Antibody Fv design against a DUF3343 domain-containing protein from Actinomycetota

Target sequence: MNESNCYVILFDSTHQALSGEKALKEGGIKHAVINTPREFSVDCGISLRVEPHLKDDAVSALDAGGVMHAGVEPYRSRWK

Starting Fv sequence (VH and VL): VH: QVQLQQSGAEVKKPGESLKISCEASGYTDTRRFFGWVRQMPGKGLEWMGIIGLLESLTRYSPPFQGQVTITADRSITTAYLEWSSLKASDTAMYYCARLLILDGMITFDPWGQGTLVTVSS VL: DIQMTQSPDSLAVSLGERATINCESSQTLLRSDTGVNRLAWYQQKPGQPPKLLISWASTRASGVPDRFSGSGSGTSFTLTISSLQAEDVAVYYCQQSMQGPITFGQGTRLEIK

Co-folded model of the target and the binder:
């Protein structure tokens, strides 16, 4: 059974995703911009990936910046 | 070390505009969120809102939405708090503070020295 | 919104004695997945800006004397000063960051008896 190794922050629009990236930068939260994995049913093809220990900080930065998101999901990324 | 220097005390009349400032210095940290906090005379602390200095992302506490404007000038690492038309009820001490986001907790550290705003006829 | 209620509103304590300040939240501040309480304490001495004392309910900030301790979990938290010093005269505030908007308790004024 494959375990997750990251979290993916999902968005409903490109505007939200770009604002999310800016919020993570403002908060100093390490992240990657990725194509939304196919298994997630959202309208936006852009998502943010964070390491597990940064998940709560990332959500806090989004909240601080007033950025809406469509969910935060565990995921297994093959890229390192 | 990050230091926050606020603009000086203000004495104003109702209906006048005002813009106060908070300049960050000593900065090597990538964390650029700053908040404004109001303290009315003899009262507690009220979170007014937050701004990111680089991207000007803002979030207001609901009672302050539409009542004040928070802006920033990234070229001089300065945040601003602005009223278009002051009321006597705006009389208060106004603090700026840096937001630290660490291990799921948001805290305010450091704080500026405060700007006393007095609005009276 | 999460309401933060402190008790008492004020107290007077003799030098060297223990001071206890309580903070209650209207909703849990405990993250079940991490076991972390999203509560902070601040000290505001007369004429000064607030200063961070404690994060995560119980972790002292750098430079804070060990006579200050925080405890509690979920919805009920306590700040304790084990041996009151003259320089501890201040108003103390609790603050939550479990849910936006960020909210503070109304403050507890501590004086020398």
């Amino acid at each position: 059974m494959n375990e997750s190794n990251c979290y993916v922050i999902l968005f409903d629009s490109t505007h939200q995703a770009l604002s999310g990236e800016k919020a993570l930068k403002e908060g100093g939260i390490k992240h990657a911009v990725i194509n939304t994995p196919r298994e997630f049913s959202v309208d936006c093809g852009i998502s943010l990936r964070v390491e597990p220990h940064l998940k709560d900080d990332a959500v806090s930065a989004l909240d601080a910046g007033g950025v809406m998101h469509a969910g935060v999901e565990p995921y297994r990324s093959r890229w390192k | 070390q990050v230091q926050l220097q606020q603009s000086g005390a203000e004495v104003k009349k109702p209906g006048e505009s005002l813009k106060i400032s908070c300049e960050a210095s000593g900065y090597t940290d990538t964390r650029r969120f700053f908040g404004w906090v109001r303290q009315m005379p003899g009262k507690g602390l009220e979170w007014m809102g937050i701004i990111g200095l680089l991207e000007s992302l803002t979030r207001y506490s609901p009672p302050f939405q539409g009542q004040v404007t928070i802006t920033a000038d990234r070229s001089i690492t300065t945040a601003y708090l602005e009223w278009s038309s002051l009321k006597a009820s705006d009389t208060a001490m106004y603090y700026c503070a840096r937001l630290l986001i660490l291990d799921g907790m948001i805290t305010f550290d450091p704080w500026g020295q405060g700007t006393l705003v007095t609005v009276s006829s | 919104d999460i309401q933060m209620t402190q008790s008492p509103d004020s107290l007077a304590v003799s030098l060297g004695e223990r001071a206890t300040i309580n903070c209650e939240s209207s909703q849990t501040l405990l993250r079940s997945d991490t076991g972390v309480n999203r509560l902070a304490w601040y000290q505001q001495k007369p004429g000064q800006p607030p200063k961070l004392l404690i994060s995560w309910a119980s972790t002292r900030a750098s430079g804070v004397p060990d006579r200050f301790s925080g405890s509690g979990s979920g919805t009920s938290f306590t700040l304790t000063i084990s041996s009151l010093q003259a320089e501890d005269v201040a108003v103390y505030y609790c603050q939550q960051s479990m849910q936006g908007p960020i909210t503070f308790g109304q403050g507890t004024r501590l004086e020398i008896k």

Binder residues carry the prefix H: or L: for the heavy or light chain, and target residues have no prefix. Numbering is sequential along each chain and follows no antibody scheme. All structures and binding effects here were predicted from computer models of the interface, and none was measured.

The site covered two largely helical stretches of the target, around Lys22 to Gly28 and Lys55 to Gly66. In the starting model, CDR-H1 and CDR-H2 met Glu26, and H:Phe33 lay across small residues from both stretches. H:Arg59 paired with Asp63, CDR-H3 ran along Asp57, Ser60 and Ala61, and CDR-L1 formed salt bridges with Lys55 and Asp56.

Trial 1. H:R32L was predicted to be favorable for binding to the target. Leucine kept the backbone-to-backbone hydrogen bond that arginine had made with Glu26, and H:Glu55 gained a salt bridge with Lys25. Removing a long, charged side chain may have let the loops settle better, though the contacts at position 32 itself offered no explanation. The substitution was carried forward.

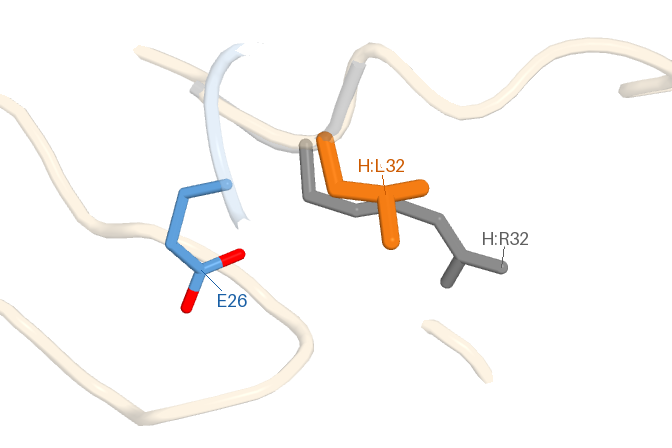
H:R32L beside target Glu26, with the old side chain gray, the new one orange and target residues blue. In every panel, a dashed line is a polar contact in that particular model; the text goes by what most predictions agree on, which may be fewer bonds.

Trial 2. Versus the best design so far, H:R31S+H:T58I+L:D33Y was predicted to be a far weaker binder. No reliable binding pose emerged. H:Arg31 had only grazed Glu26 and Gly27, and H:Thr58 only Gly65, whereas L:Asp33 had formed a salt bridge with Lys55 while sitting near the like-charged Asp56. Tyrosine is bulkier and cannot form that bridge, but the loss could not be assigned to any one substitution. All were dropped.

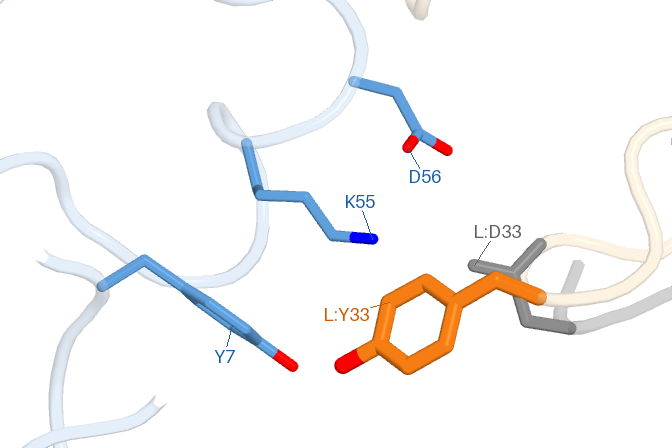
L:D33Y with target Tyr7, Lys55 and Asp56, the variant overlaid on the earlier design's pose.

Trial 3. H:L32M was expected to weaken binding. The backbone hydrogen bond with Glu26 survived, but H:Phe33 lost contact with Ala23, H:Glu55 lost its salt bridge with Lys25, and the backbone of L:Gly100 no longer bonded to Asp63. The longer, more flexible methionine may have shifted how the Fv sat on the target. H:Leu32 stayed.

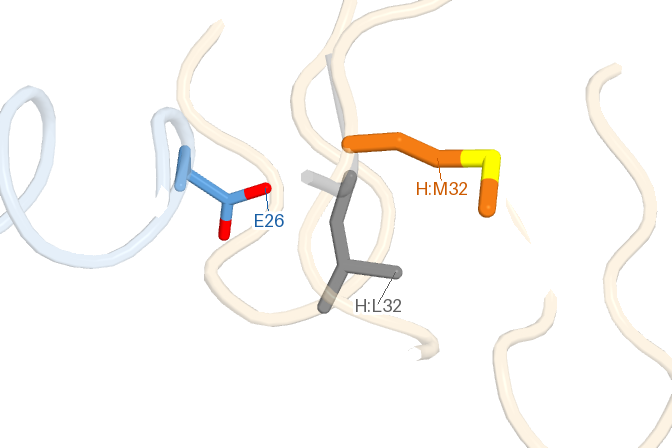
H:L32M next to target Glu26.

Trial 4. Introducing H:F33L sharply lowered the predicted affinity for the target. The phenyl ring had rested on Ala23, Glu26, Gly27, Ala61 and Gly65, and with leucine the complex could not be modelled with confidence. Alanines and glycines leave a shallow surface that a broad, flat ring can cover, so leucine, although hydrophobic, was probably the wrong size and shape. H:Phe33 was retained.

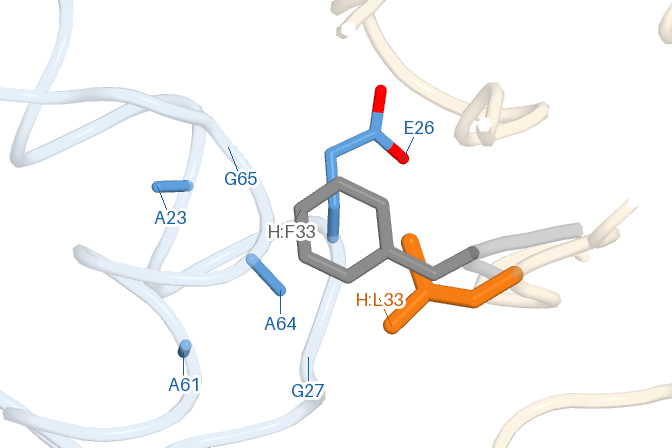
H:F33L among target Ala23, Glu26, Gly27, Ala61, Ala64 and Gly65.

Trial 5. H:T30N+H:R31N+H:F33Q was evaluated for its effect on binding, and the prediction was strongly unfavorable. The variant had no dependable pose. H:Thr30 and H:Arg31 had only skimmed the region from Lys25 to Gly28, while the ring of H:Phe33 had been well packed. A polar glutamine on that largely nonpolar patch was a plausible cause, in line with trial 4, but the asparagines may also have contributed. The set was discarded.

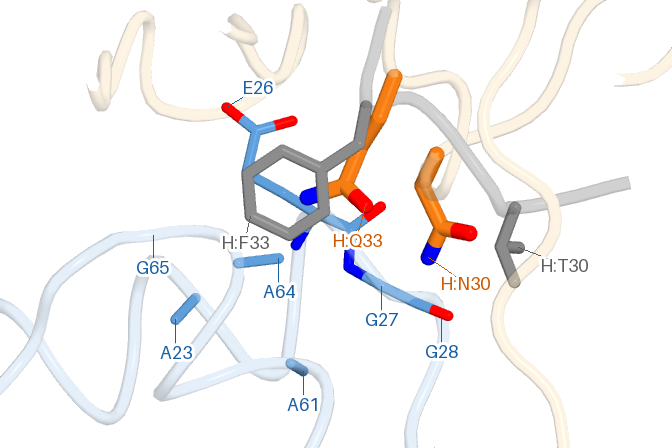
H:F33Q and H:T30N with target Ala23, Glu26, Gly27, Gly28, Ala61, Ala64 and Gly65, the variant overlaid on the earlier design's pose.

Trial 6. H:E55M was predicted to be unfavorable for binding. Like glutamate, methionine lay against Lys22 and Glu26 and hydrogen-bonded to Glu26 through its backbone. However, it gave up the salt bridge with Lys25 and made no other contact with that lysine, which may account for the decline. H:Glu55 stayed.

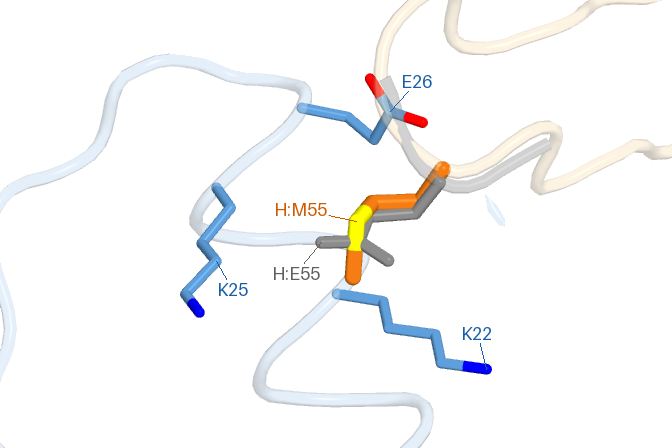
H:E55M with target Lys22, Lys25 and Glu26.

Trial 7. Compared with the best design so far, H:T30S+H:L32N+H:I106L was predicted to be the stronger binder. Where threonine had made only glancing contact, H:Ser30 formed a backbone-to-backbone hydrogen bond with Gly28. H:Asn32 kept the backbone bond with Glu26 and also packed against it, while H:Leu106 sat on Ser60 as isoleucine had. Ala64 exchanged its contact with H:Ile50 for one with H:Arg59. The compact polar residues may have let CDR-H1 approach the end of the target helix more closely, though this trial could not apportion the credit. All three substitutions were carried forward.

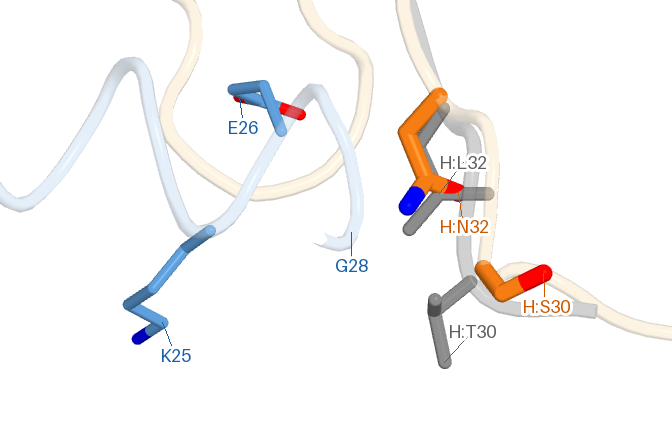
H:T30S and H:L32N near target Lys25, Glu26 and Gly28.

Trial 8. H:G52D was expected to weaken binding severely. Glycine had only brushed Glu26, yet the aspartate variant could not be placed reliably on the target. Aspartate adds bulk and a negative charge near a glutamate, and it restricts the backbone more than glycine does. Any of these could have disturbed the hold of CDR-H2 on Glu26, and H:Gly52 was kept.

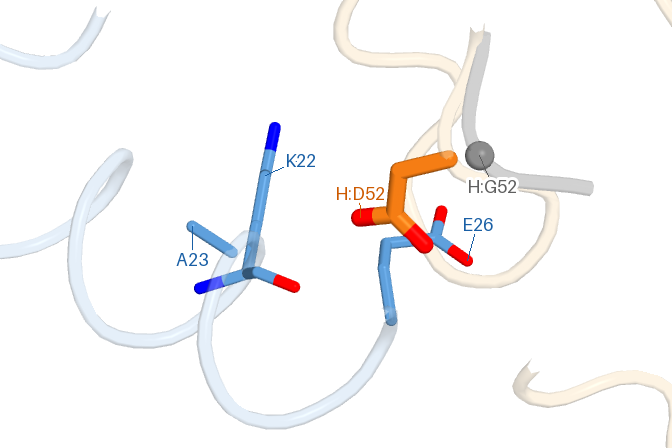
H:G52D with target Lys22, Ala23 and Glu26, the variant overlaid on the earlier design's pose.

Trial 9. Introducing H:R31A+H:L57M+H:G104L lowered the predicted affinity. Position 31 remained marginal. H:Met57 reached Ser19 and Glu26, with a backbone hydrogen bond to the latter, but left Val67. H:Leu104 packed against Asp56 and Val59 and kept the backbone bond to Ser60, but lost the one glycine had made to Asp57. Elsewhere, H:Asn32 gained a hydrogen bond to the Glu26 backbone, H:Ile50 met Ala64 and H:Ile101 met Gly27, while H:Phe33 left Ala61 and H:Arg59 lost its Asp63 salt bridge and Ala64 contact. The added packing apparently did not repay the losses. No single substitution could be blamed, and none was kept.

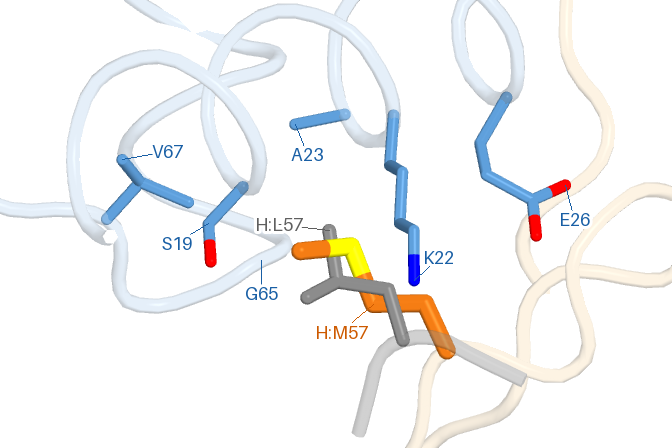
H:L57M with target Ser19, Lys22, Ala23, Glu26, Gly65 and Val67.

Trial 10. H:S30T was assessed for its effect on binding, and the computed call was unfavorable. Restoring threonine removed the backbone hydrogen bond with Gly28 and left only faint contact. H:Phe33 also came off Ala61, and H:Arg59 lost its Asp63 salt bridge and Ala64 contact, although H:Ile50 and H:Leu106 now touched Ala64 and H:Leu54 touched Lys25. Threonine's extra methyl group may have disfavored the loop shape needed to reach Gly28. This reversal isolated one part of trial 7 and supported H:Ser30, which stayed.

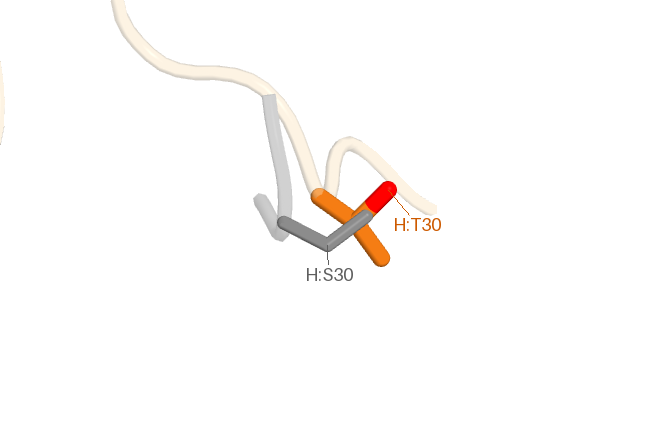
H:S30T, with no target residue close enough to be drawn.

Trial 11. L:R31A was predicted to have essentially no effect on binding. Arginine had formed a salt bridge with Asp56 but also sat near the positive Lys55, whereas alanine made no consistent contact. H:Arg59 also lost its contact with Ala64. The lost attraction and the relieved repulsion may have roughly cancelled. L:Arg31 was retained.

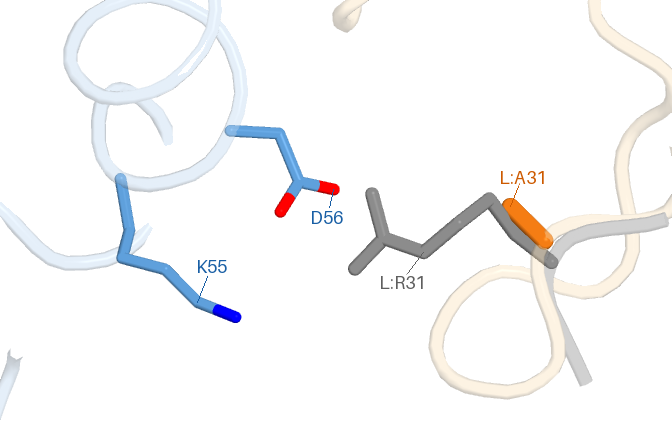
L:R31A with target Lys55 and Asp56.

Trial 12. Against the best design so far, H:E55A was predicted to be the weaker binder. In this background, glutamate packed against Lys22 and Glu26 without a Lys25 salt bridge. Alanine kept the Lys22 contact and the backbone bond to Glu26 but no longer packed against Glu26, and H:Ser56 lost its own backbone bond to that residue. A methyl group was probably too small to cover this surface, and the substitution was dropped.

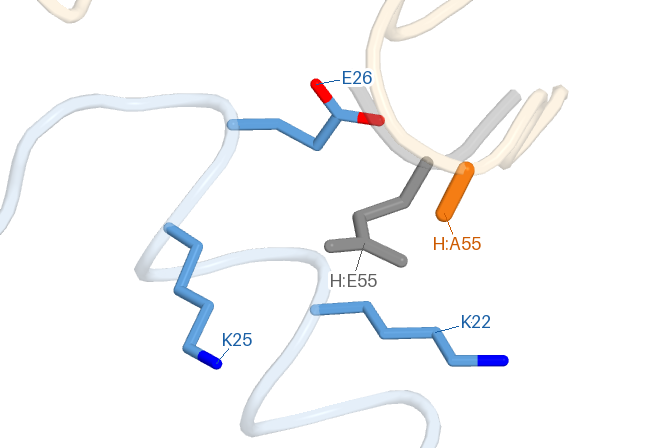
H:E55A with target Lys22, Lys25 and Glu26.

Trial 13. H:E55F was expected to strengthen binding. Phenylalanine kept the contacts with Lys22 and Glu26, including the backbone bond, and added packing against Lys25. H:Ser56 lost its bond to Glu26, and H:Arg59 traded packing on Gly65 for packing on Asp63. An aromatic ring can lie along the hydrocarbon portions of lysine and glutamate side chains. Since neither methionine nor alanine had engaged Lys25, this wider coverage probably mattered more than hydrophobicity alone. The substitution was carried forward.

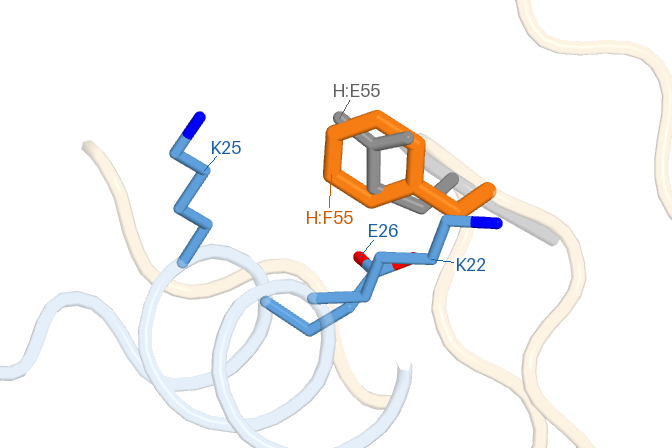
H:E55F with target Lys22, Lys25 and Glu26.

Trial 14. Introducing H:S56I reduced the predicted affinity. Serine and isoleucine both made only slight contact with Glu26, so the contacts did not explain the result. A branched hydrophobic residue may simply have suited this part of the loop less well. H:Ser56 stayed.

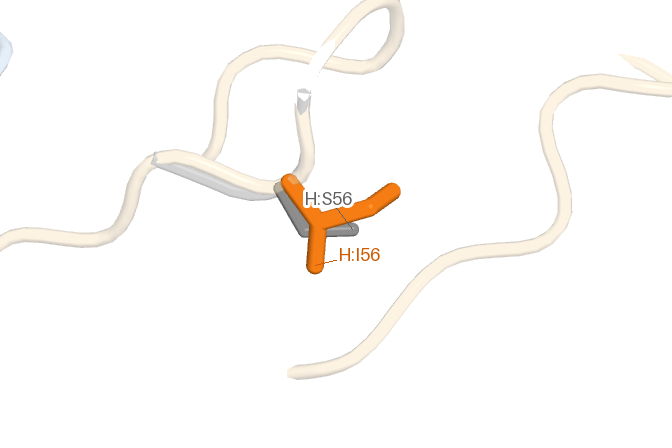
H:S56I, with no target residue near enough to be shown.

Trial 15. H:I101D was evaluated for its effect on binding, and the prediction was strongly unfavorable. Isoleucine had packed against Asp57, Ser60 and Ala61, and the aspartate variant yielded no trustworthy pose. The substitution replaced a hydrophobic side chain with a negative one beside Asp56 and Asp57, so lost packing and charge repulsion were both likely causes. H:Ile101 was retained.

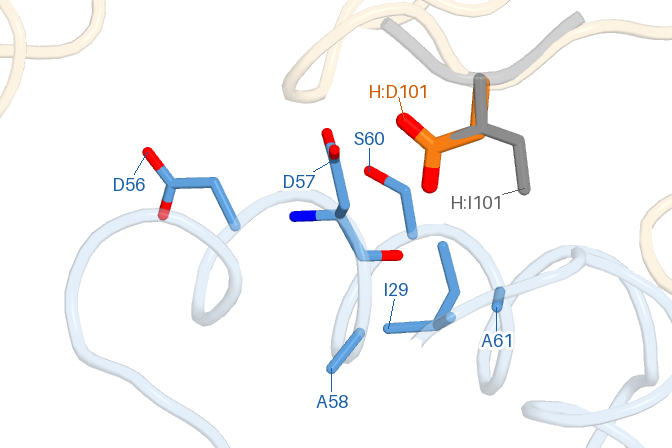
H:I101D with target Ile29, Asp56, Asp57, Ala58, Ser60 and Ala61, the variant overlaid on the earlier design's pose.

Trial 16. H:T58I was predicted to leave binding about the same. Both residues only grazed Gly65, so the side chain probably contributed little. This suggested that the decline in trial 2 involved the other substitutions, although the background had since changed. H:Thr58 stayed.

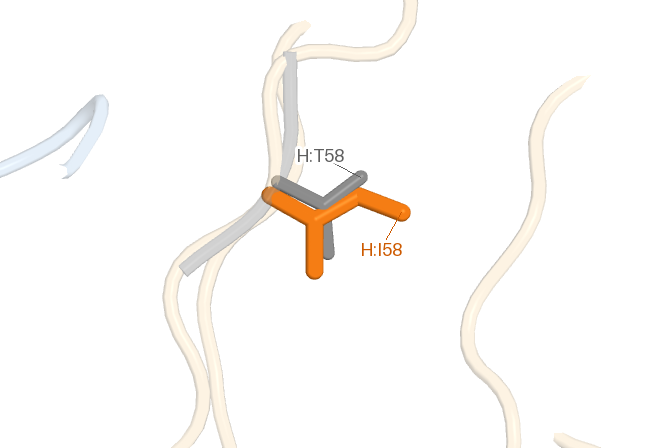
H:T58I, with no target residue within drawing distance.

Trial 17. Versus the best design so far, H:N32I was predicted to be a far weaker binder. Asparagine had packed against Glu26 and hydrogen-bonded to its backbone through both main chain and side chain, whereas isoleucine hardly reached it. H:Ser30 also lost its bond with Gly28, and H:Phe33 lost contact with Gly27 and Ala61. Arginine, leucine and methionine had all kept the main-chain bond, so isoleucine's branching next to the backbone may have distorted CDR-H1. H:Asn32 was kept.

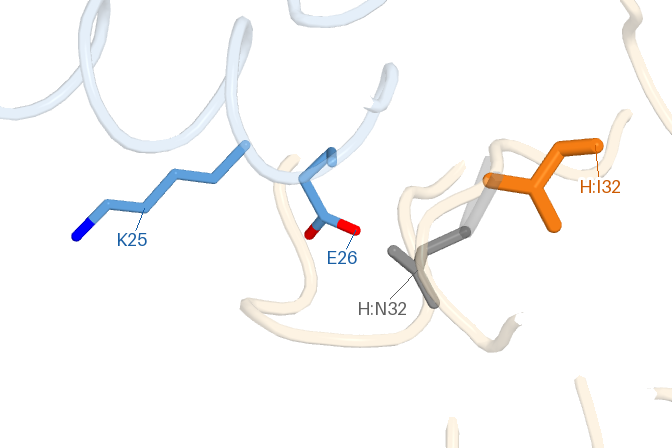
H:N32I near target Lys25 and Glu26.

The best design overall was that of trial 13, which differed from the start by H:T30S+H:R32N+H:E55F+H:I106L. It was predicted to bind far better than the starting Fv, and its interface was modelled with confidence.

Final Fv sequence: VH: QVQLQQSGAEVKKPGESLKISCEASGYTDSRNFFGWVRQMPGKGLEWMGIIGLLFSLTRYSPPFQGQVTITADRSITTAYLEWSSLKASDTAMYYCARLLILDGMLTFDPWGQGTLVTVSS VL: DIQMTQSPDSLAVSLGERATINCESSQTLLRSDTGVNRLAWYQQKPGQPPKLLISWASTRASGVPDRFSGSGSGTSFTLTISSLQAEDVAVYYCQQSMQGPITFGQGTRLEIK

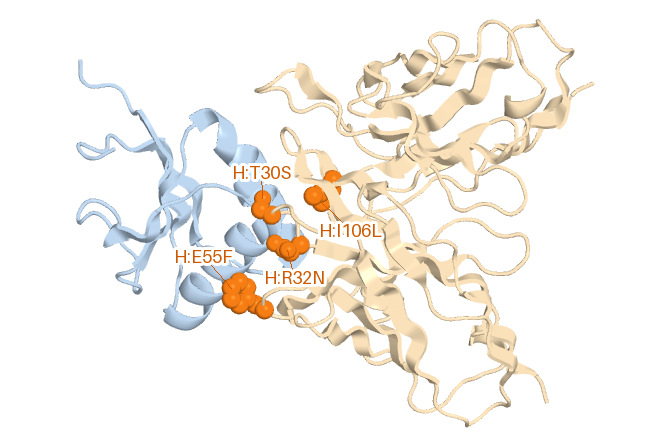
The whole final complex, with the target pale blue, the binder pale orange and the side chains that differ from the start as orange spheres.

Overall, the predictions favored a binder that surrounded Glu26 with hydrogen bonds from CDR-H1 and CDR-H2. That meant serine at H:30 to reach Gly28, asparagine at H:32 to engage the Glu26 backbone, and glycine kept at H:52. They also favored phenylalanine at H:33 over the alanine and glycine patch, phenylalanine at H:55 across Lys22, Lys25 and Glu26, and hydrophobic isoleucine at H:101 against Asp57, Ser60 and Ala61. H:Arg59 paired with Asp63 in the best model but was never varied, while L:31 and H:58 tolerated the substitutions tried. The predictions argued against β-branched residues at H:30, H:32 and H:56, loss of the ring at H:33, side chains at H:55 that cover less of the helix, and aspartate at H:52 or H:101, close to the target's own acidic residues.